User: A tryptophan stands out among the tyrosines and methionines at a site on this target, a cyclophilin-like domain-containing protein from Erysipelotrichales.

The target sequence is MIIQIGNVDLKVSLVDNEATRSLIERLKNGPITIAMNDYAKMEKVGDLGFSLPTDDKHTTTKSGDLILYLGHMFVIYYRPNTWNFTRLGTIENISDNQLQDLLGKGDVVVTLLLEK

The starting design, a helical minibinder of 84 residues, is MTVEEALKEVKRLKEEFEKKGGEEEANKAYFILHLIRLSLKDEEAAEALAEAKEEFKEAAEEGEPDEVILALIDDMIEILEEFQ

This is the structural model for those sequences.
Amino acid sequence: MIIQIGNVDLKVSLVDNEATRSLIERLKNGPITIAMNDYAKMEKVGDLGFSLPTDDKHTTTKSGDLILYLGHMFVIYYRPNTWNFTRLGTIENISDNQLQDLLGKGDVVVTLLLEK
Amino acid sequence: MTVEEALKEVKRLKEEFEKKGGEEEANKAYFILHLIRLSLKDEEAAEALAEAKEEFKEAAEEGEPDEVILALIDDMIEILEEFQ
């Protein structure tokens, strides 16, 4: 999967669960655009606008982790946190500082799309 | 999320904070509180939490003692209990 942030495309390694399988099926019908709000110095969060099946587990996040909360909240983490989350995947080949710079301060729009 | 579900999440958040405490854990807890409020379907309950959530944010950012953080979590539990 690709996450597109501004003019930059980044590869995402998806985990295999009910949430990611359903997300892939939706992405077969076209890209998904998510308006994400900045939560100052913490994470980016946006509403998918639809629900995915959850597979919640006690999960410790790391920088670049993509998380589903409550079936519809899409979260990009760049700090460790531990909670009952559904893991979606991880952004590949990006440092914490690069990710923070790319996401920027304030709101950002990201696009999810399938590779080829 | 229903008020009942949010109340369970906030009570769990209190339990997790009690394990270690401190400024880092308070800031992590605040992000979960933010997600809970955004997910609340009851708009009156979400509005009632707004001031308490902002007070929690400021306390967490300022590194207030654990007892202050816990009191603010308890305030939010009491608010949610009024909407059950």
């Amino acid at each position: 999967m690709i996450i597109q942030i501004g003019n930059v495309d980044l590869k995402v390694s998806l985990v295999d669960n009910e949430a990611t399988r359903s997300l892939i099926e939706r992405l077969k019908n076209g890209p998904i655009t998510i308006a994400m709000n900045d939560y100052a110095k913490m994470e980016k969060v946006g509403d998918l606008g639809f629900s995915l099946p959850t597979d919640d587990k006690h999960t410790t996040t790391k920088s670049g982790d993509l998380i589903l909360y409550l079936g519809h909240m899409f979260v990009i983490y760049y700090r460790p946190n531990t909670w009952n989350f559904t893991r979606l995947g991880t952004i590949e080949n990006i440092s914490d500082n690069q990710l923070q710079d790319l996401l920027g301060k304030g709101d950002v729009v990201v696009t999810l799309l399938l590779e080829k | 999320m229903t008020v009942e579900e949010a109340l369970k999440e906030v009570k769990r958040l209190k339990e997790e904070f009690e394990k270690k405490g401190g400024e880092e854990e308070a800031n992590k807890a605040y992000f979960i509180l933010h997600l809970i409020r955004l997910s609340l379907k009851d708009e009156e309950a979400a509005e009632a939490l707004a001031e308490a959530k902002e007070e929690f944010k400021e306390a967490a950012e300022e590194g207030e003692p654990d007892e202050v953080i816990l009191a603010l979590i308890d305030d939010m539990i009491e608010i949610l209990e009024e909407f059950q």

How should I read changes to this binder?

Expert: Treat every structure and every effect on binding as a presumably reasonable guess from a computer model, since none is measured. Each mutant is compared with the template, the best design up to that point. At first this is the starting design, which has no reliably predicted placement on the target.

User: What happens with F31Y and S39K together?

Expert: Predicted affinity falls. Both changes are in the binder's second helix, one adding a hydroxyl to a ring and the other replacing a small side chain with a long, positive one. Neither design docks convincingly, so contacts cannot explain the result.

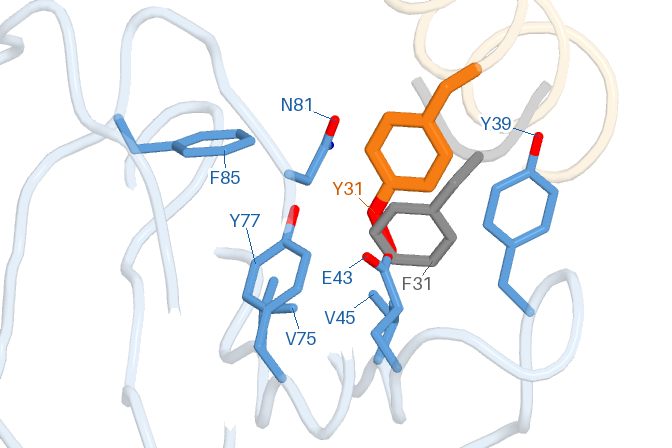
F31Y near target Glu43, Val45 and Tyr77, with the old side chain gray, the new one orange and target residues blue. In every panel, a dashed line is a polar contact in that particular model; the text goes by what most predictions agree on, which may be fewer bonds.

User: And L13W with I32V?

Expert: This pair lowers predicted affinity. It adds a bulky ring to the first helix and trims a methyl group from the second. The placement stays uncertain, and the two effects cannot be separated.

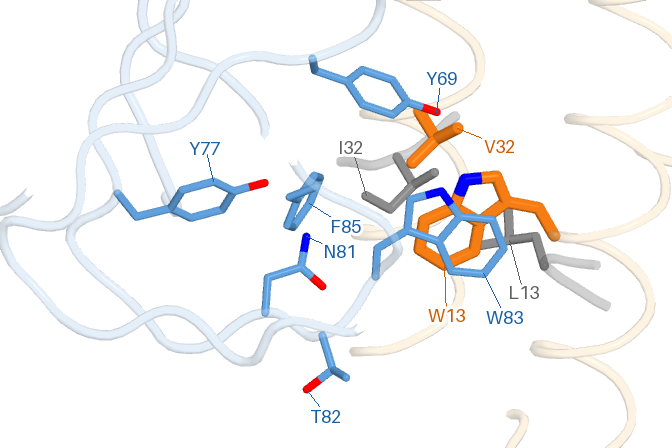
L13W and I32V, with target Tyr69, Trp83 and Phe85.

User: What about Y30I?

Expert: Predicted affinity barely moves. A branched aliphatic side chain replaces an aromatic one in the second helix, still with no dependable interface to examine. The starting design remains the template.

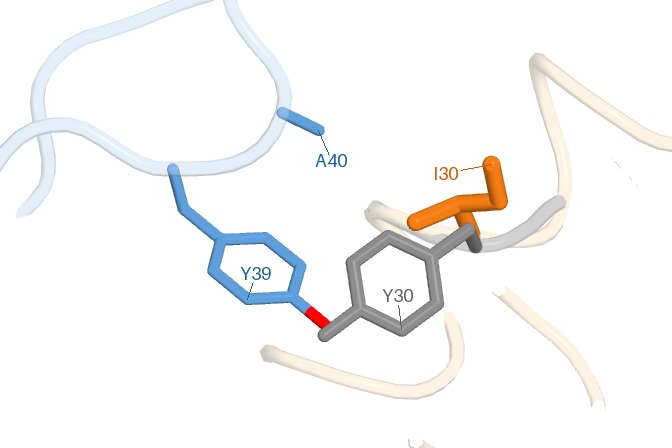
Y30I beside target Tyr39 and Ala40.

User: How does L35M fare?

Expert: Predicted affinity rises, and this mutant becomes the template. The binder now takes a definite position, with Met35 in its second helix resting on the target's Val45, Tyr69 and Met73. Methionine is unbranched and more flexible than leucine, which may help it fit this hydrophobic patch of strands.

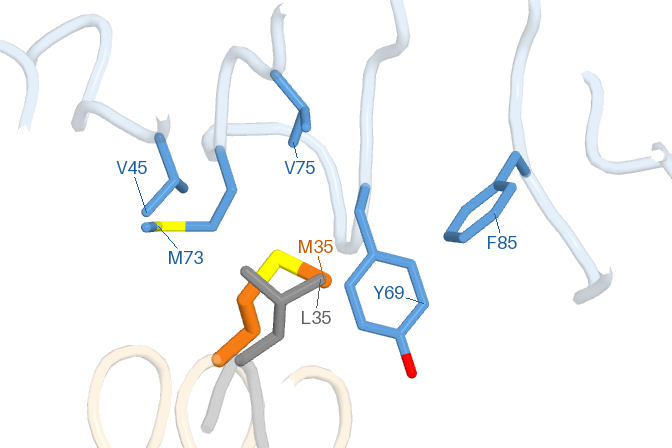
L35M among target Val45, Tyr69, Met73 and Val75.

User: What does F31R do?

Expert: It brings a fall in predicted affinity. The binder's Phe31 lies against the target's Glu43, Val45 and Val75, and with arginine there the placement becomes unreliable. Although the glutamate offers an opposite charge, a long, charged side chain probably fits poorly beside the valines.

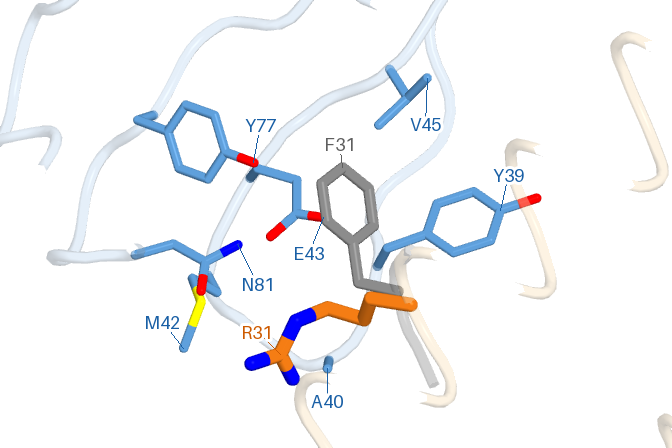
F31R near target Glu43, Val45 and Tyr77.

User: And S39A?

Expert: Predicted affinity falls. Ser39, in the binder's second helix, touches the target's Leu70 and His72 and hydrogen-bonds to that histidine. Alanine lacks the hydroxyl, and the mutant has no settled position, suggesting that this bond helps locate the helix.

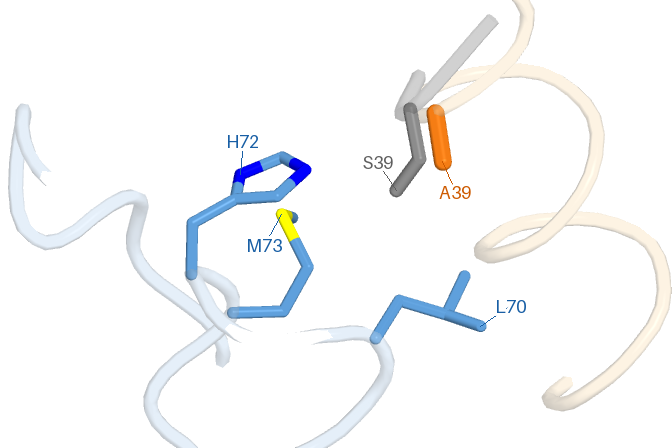
S39A with target Leu70, His72 and Met73.

User: What comes of E16D combined with Y30I?

Expert: Predicted affinity rises, so both changes enter the template. In the binder's first helix, Asp16 touches the target's Trp83 just as the glutamate does. Binder Tyr30 has no consistent partner, whereas Ile30 nestles against target Tyr39 and Ala40. Binder Lys53 and Lys57 also reach that tyrosine, and binder Leu38 meets target Met73.

The new packing makes isoleucine a tempting explanation, but Y30I alone is neutral in the starting design, and neither change is isolated on this template.

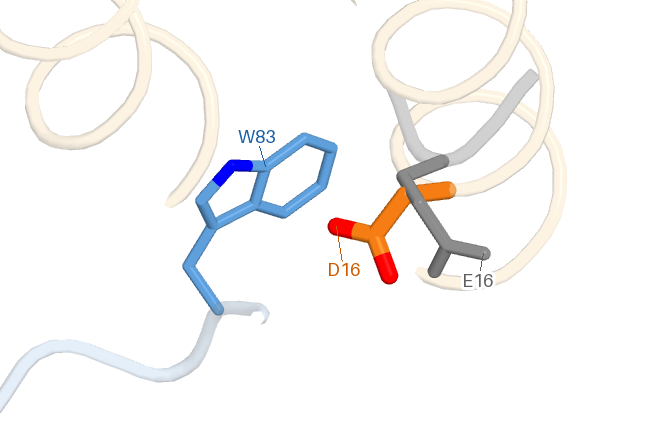
E16D beside target Trp83.

User: How about K28R and I32Q?

Expert: Predicted affinity falls sharply. In the template's second helix, Lys28 touches the target's Met42 and Asn81, while Ile32 sits against its Tyr69, Trp83 and Phe85. The mutant no longer docks with any certainty. A polar amide among those rings is a plausible cause, though the bulkier arginine could contribute.

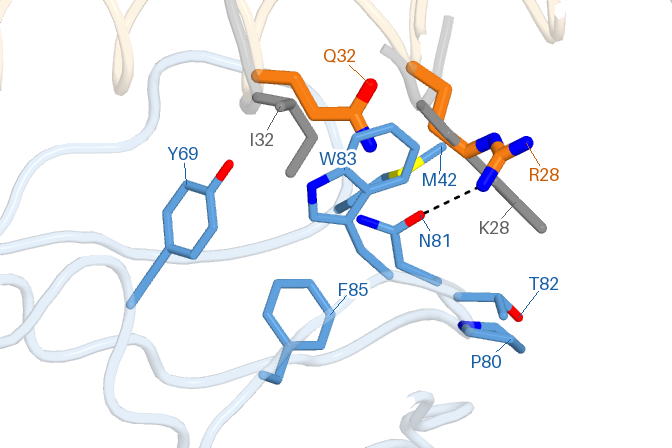
K28R and I32Q, with target Met42, Tyr69, Asn81, Trp83 and Phe85.

User: What if M1R accompanies F31R?

Expert: There is a large fall in predicted affinity. The binder's terminal Met1 leans on target Leu70, and its Phe31 covers target Glu43, Val45 and Val75. With both hydrophobic side chains turned into charged ones, no reliable placement remains. F31R is unfavorable alone on an earlier template, but this pair cannot show each change's share.

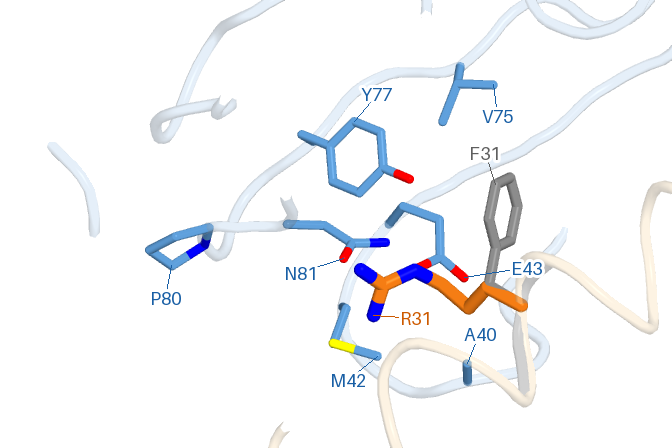
F31R with the mutant laid onto the earlier design's pose, near target Met42, Glu43 and Tyr77.

User: What does F31N give?

Expert: A large rise in predicted affinity, and a new template. In place of the phenylalanine's contacts with target Glu43, Val45 and Val75, Asn31 touches target Met42, Glu43 and Tyr77 and hydrogen-bonds to Tyr77 and Asn81. Binder Lys28 leaves target Met42 and forms a backbone hydrogen bond with target Asn81. Binder Met35 extends to target Val75, and binder Glu54 settles against target Tyr39.

A short, neutral amide apparently satisfies polar groups here that phenylalanine cannot, without the length and charge of arginine.

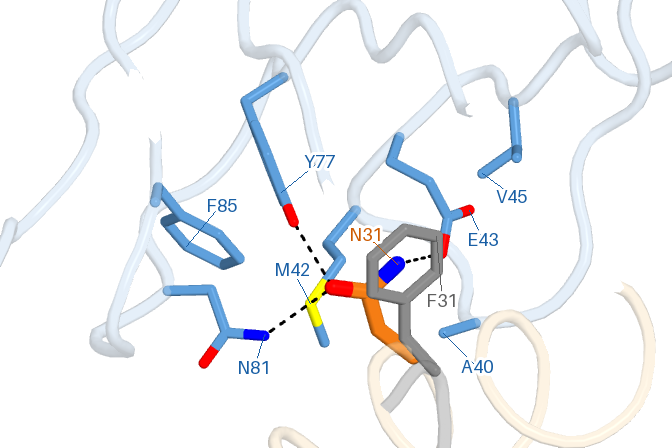
F31N among target Met42, Glu43, Tyr77 and Asn81.

User: And K57Q?

Expert: Predicted affinity falls steeply. Lys57, in the binder's third helix, lies against the target's Tyr39, but glutamine finds no lasting partner. Binder Asn31 loses its hydrogen bond to target Tyr77, and the backbone bond between binder Lys28 and target Asn81 goes too. Lysine's long, positively tipped chain suits an aromatic ring and may steady the whole arrangement.

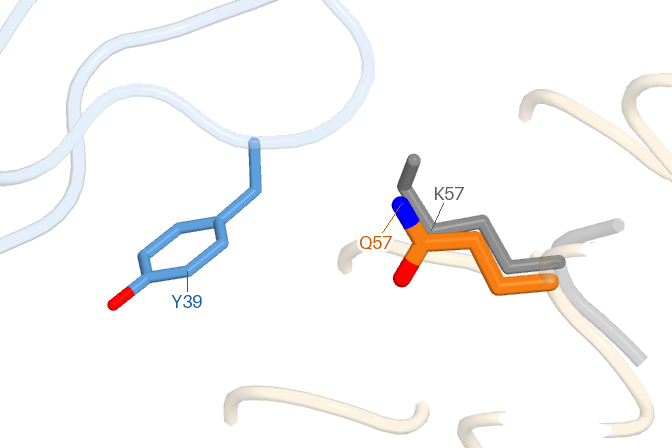
K57Q beside target Tyr39.

User: What is the effect of R12Q?

Expert: Predicted affinity is essentially unchanged, and the template stays. Glutamine touches the target's Trp83 from the first helix, as arginine does. Binder Asp16 loses touch with that tryptophan and binder Ile32 with target Tyr69, at no evident cost. A positive charge at position 12 seems dispensable.

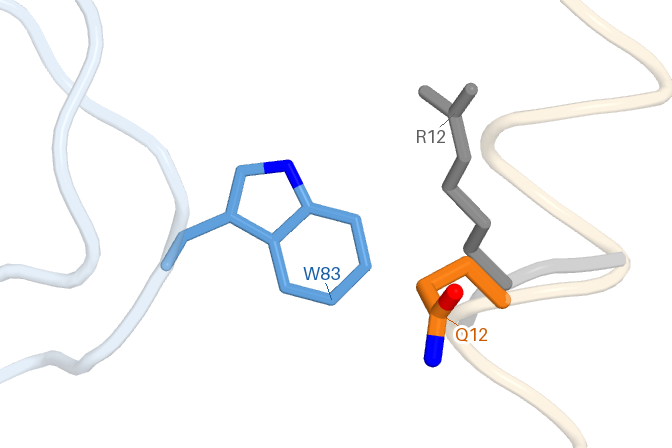
R12Q beside target Trp83.

User: And the neighboring change, L13H?

Expert: It produces a large fall in predicted affinity. Histidine keeps the leucine's contact with target Trp83, but binder Asn31 shifts toward target Ala40 and Val45, leaving Met42 and losing its bond to Tyr77. A rigid, polar ring may sit differently against the tryptophan and displace the second helix.

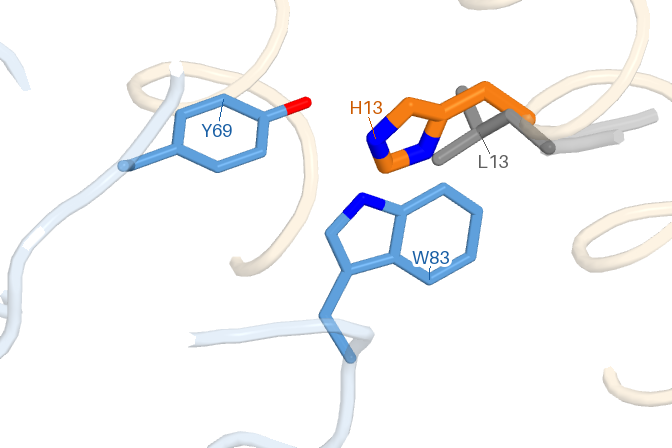
L13H with target Tyr69 and Trp83.

User: How do N27V and E54M work out?

Expert: Together they make predicted affinity fall a long way. In the binder's second helix, Val27 presses on target Met42, which the asparagine only grazes. In the third, Met54 merely brushes target Tyr39, where the glutamate both rests and hydrogen-bonds. Binder Asn31 also loses target Met42 and Tyr77. The added hydrophobic contact may not repay the lost hydrogen bonds, though either change could be responsible.

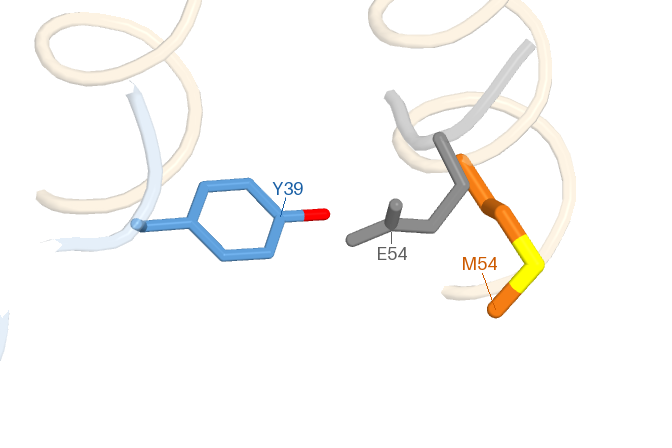
E54M beside target Tyr39.

User: What about H34K with E54A?

Expert: Predicted affinity falls heavily. Lys34, in the binder's second helix, keeps the histidine's contact with target Tyr39 and adds a hydrogen bond to target Asn37. Ala54 no longer reaches the tyrosine, and the bonds from binder Asn31 to target Tyr77 and from binder Lys28 to target Asn81 disappear. Losing Glu54 is a common thread with the previous mutant, but neither isolates it.

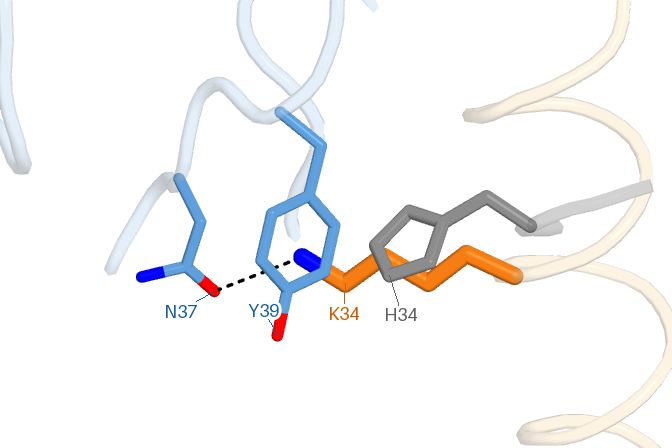
H34K with target Asn37 and Tyr39.

User: What does M1R do by itself?

Expert: The fall in predicted affinity is large. Binder Met1 rests on target Leu70, and arginine in its place leaves the binder without a trustworthy position. This terminal residue seems to supply a hydrophobic contact that a charged side chain cannot replace.

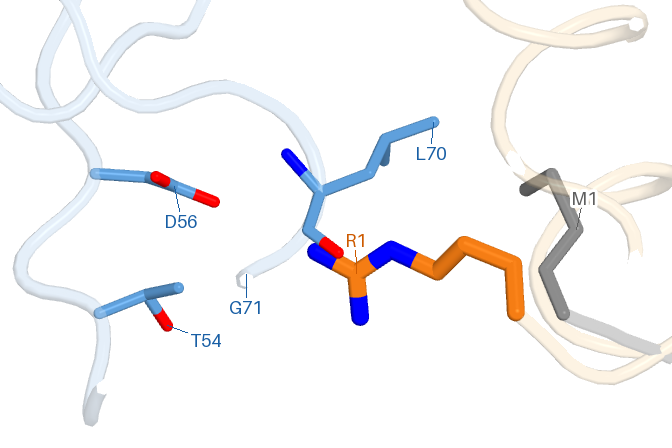
M1R near target Asp56, Leu70 and Gly71.

User: And R12H with K53F?

Expert: Predicted affinity falls. Binder His12 still touches target Trp83. In the third helix, Phe53 lies on target Tyr39 but cannot make the lysine's hydrogen bond. Binder Ile30 and Glu54 stop packing against that tyrosine, and the salt bridge from binder Glu61 to target Lys41 breaks. Since position 12 tolerates glutamine, crowding by phenylalanine is the likelier cause, though histidine is untested alone.

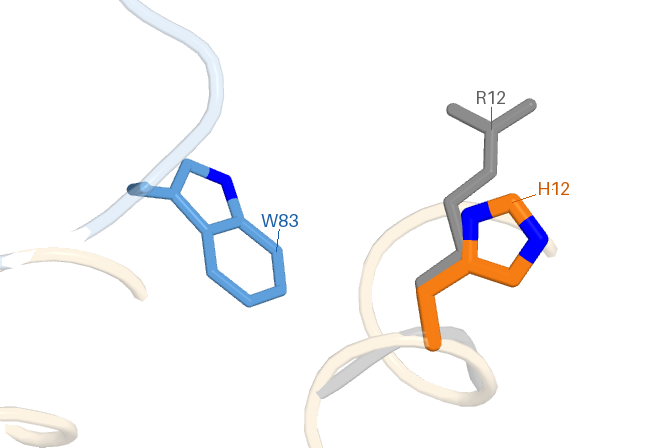
R12H beside target Trp83.

User: How does E54D with K57P turn out?

Expert: Predicted affinity falls markedly. Both third-helix positions lose their hold on target Tyr39, as does binder Ile30. Binder Lys28 trades its backbone bond with target Asn81 for contacts with Thr82 and Trp83, and binder Asn31 no longer packs against target Tyr77. Aspartate may be too short to reach, and proline tends to disrupt helices, so both changes could contribute.

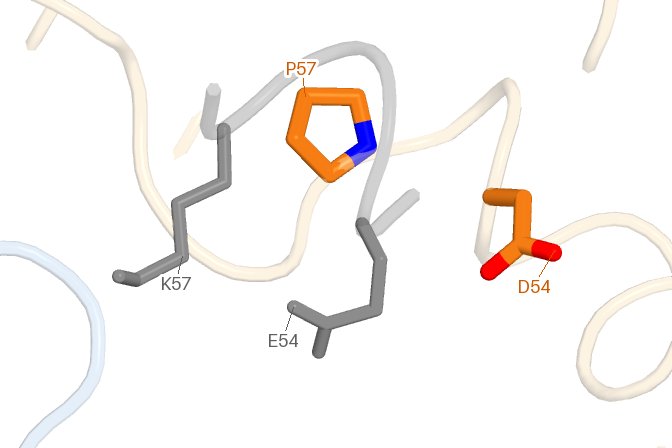
E54D and K57P with the old binder laid onto the new pose, and no target residue near enough to be drawn.

User: What happens with D16G?

Expert: Predicted affinity holds about level, so the change is not adopted. Glycine gives up the aspartate's contact with target Trp83, which suggests that this first-helix side chain adds little.

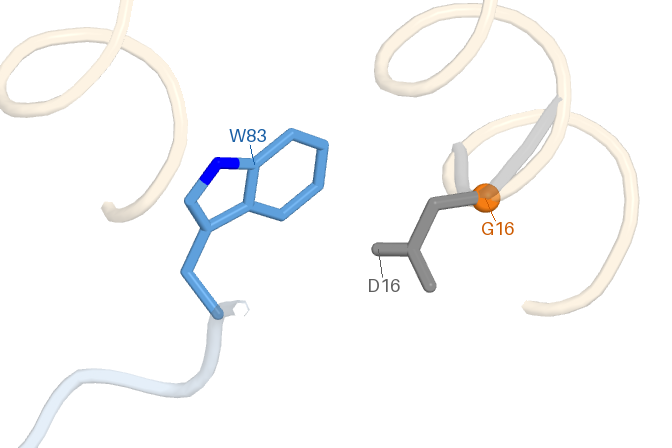
D16G beside target Trp83.

User: Which design comes out best overall?

Expert: The one carrying E16D, Y30I, F31N and L35M. Its predicted affinity is far above the starting design's, and its interface is modelled with confidence.

Its sequence is MTVEEALKEVKRLKEDFEKKGGEEEANKAINILHMIRLSLKDEEAAEALAEAKEEFKEAAEEGEPDEVILALIDDMIEILEEFQ

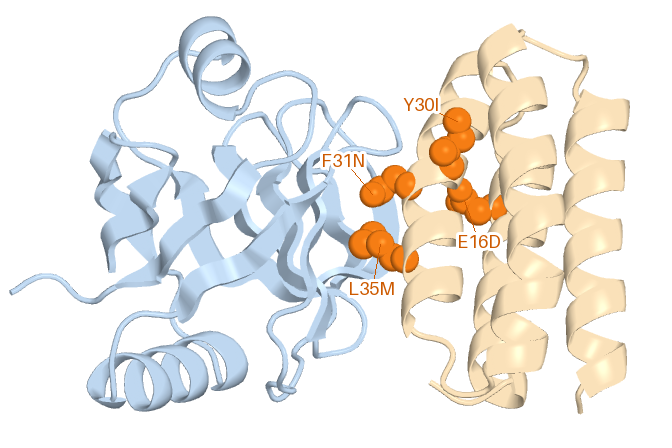
The final complex, with the target pale blue, the binder pale orange and side chains that differ from the start as orange spheres.

User: So what does this target want from a binder?

Expert: The predictions favor a central helix that mixes hydrophobic packing with well-placed polar groups. On the binder, that means flexible Met35 against the target's Val45, Tyr69, Met73 and Val75, and Ile32 against its aromatic cluster. Small, neutral Asn31 bonds to target Tyr77 and Asn81, and the hydroxyl of binder Ser39 to target His72.

Around the target's Tyr39, they favor binder Ile30 and the long, charged Lys53, Glu54 and Lys57, although only Lys57 is tested alone on a docked template. Binder Glu61 pairs with target Lys41. Elsewhere, hydrophobic Leu13 suits target Trp83 and Met1 suits target Leu70, while binder positions 12 and 16 look more forgiving.

The changes to avoid, by these predictions, are arginine at binder position 1 or 31, histidine at 13, alanine at 39 and shorter side chains at 57. Replacing Glu54 or making Ile32 polar also looks risky, on the evidence of paired changes. Several mutants with much lower predicted affinity lose the bond from binder Asn31 to target Tyr77 while leaving that asparagine untouched, so it is worth checking after any change.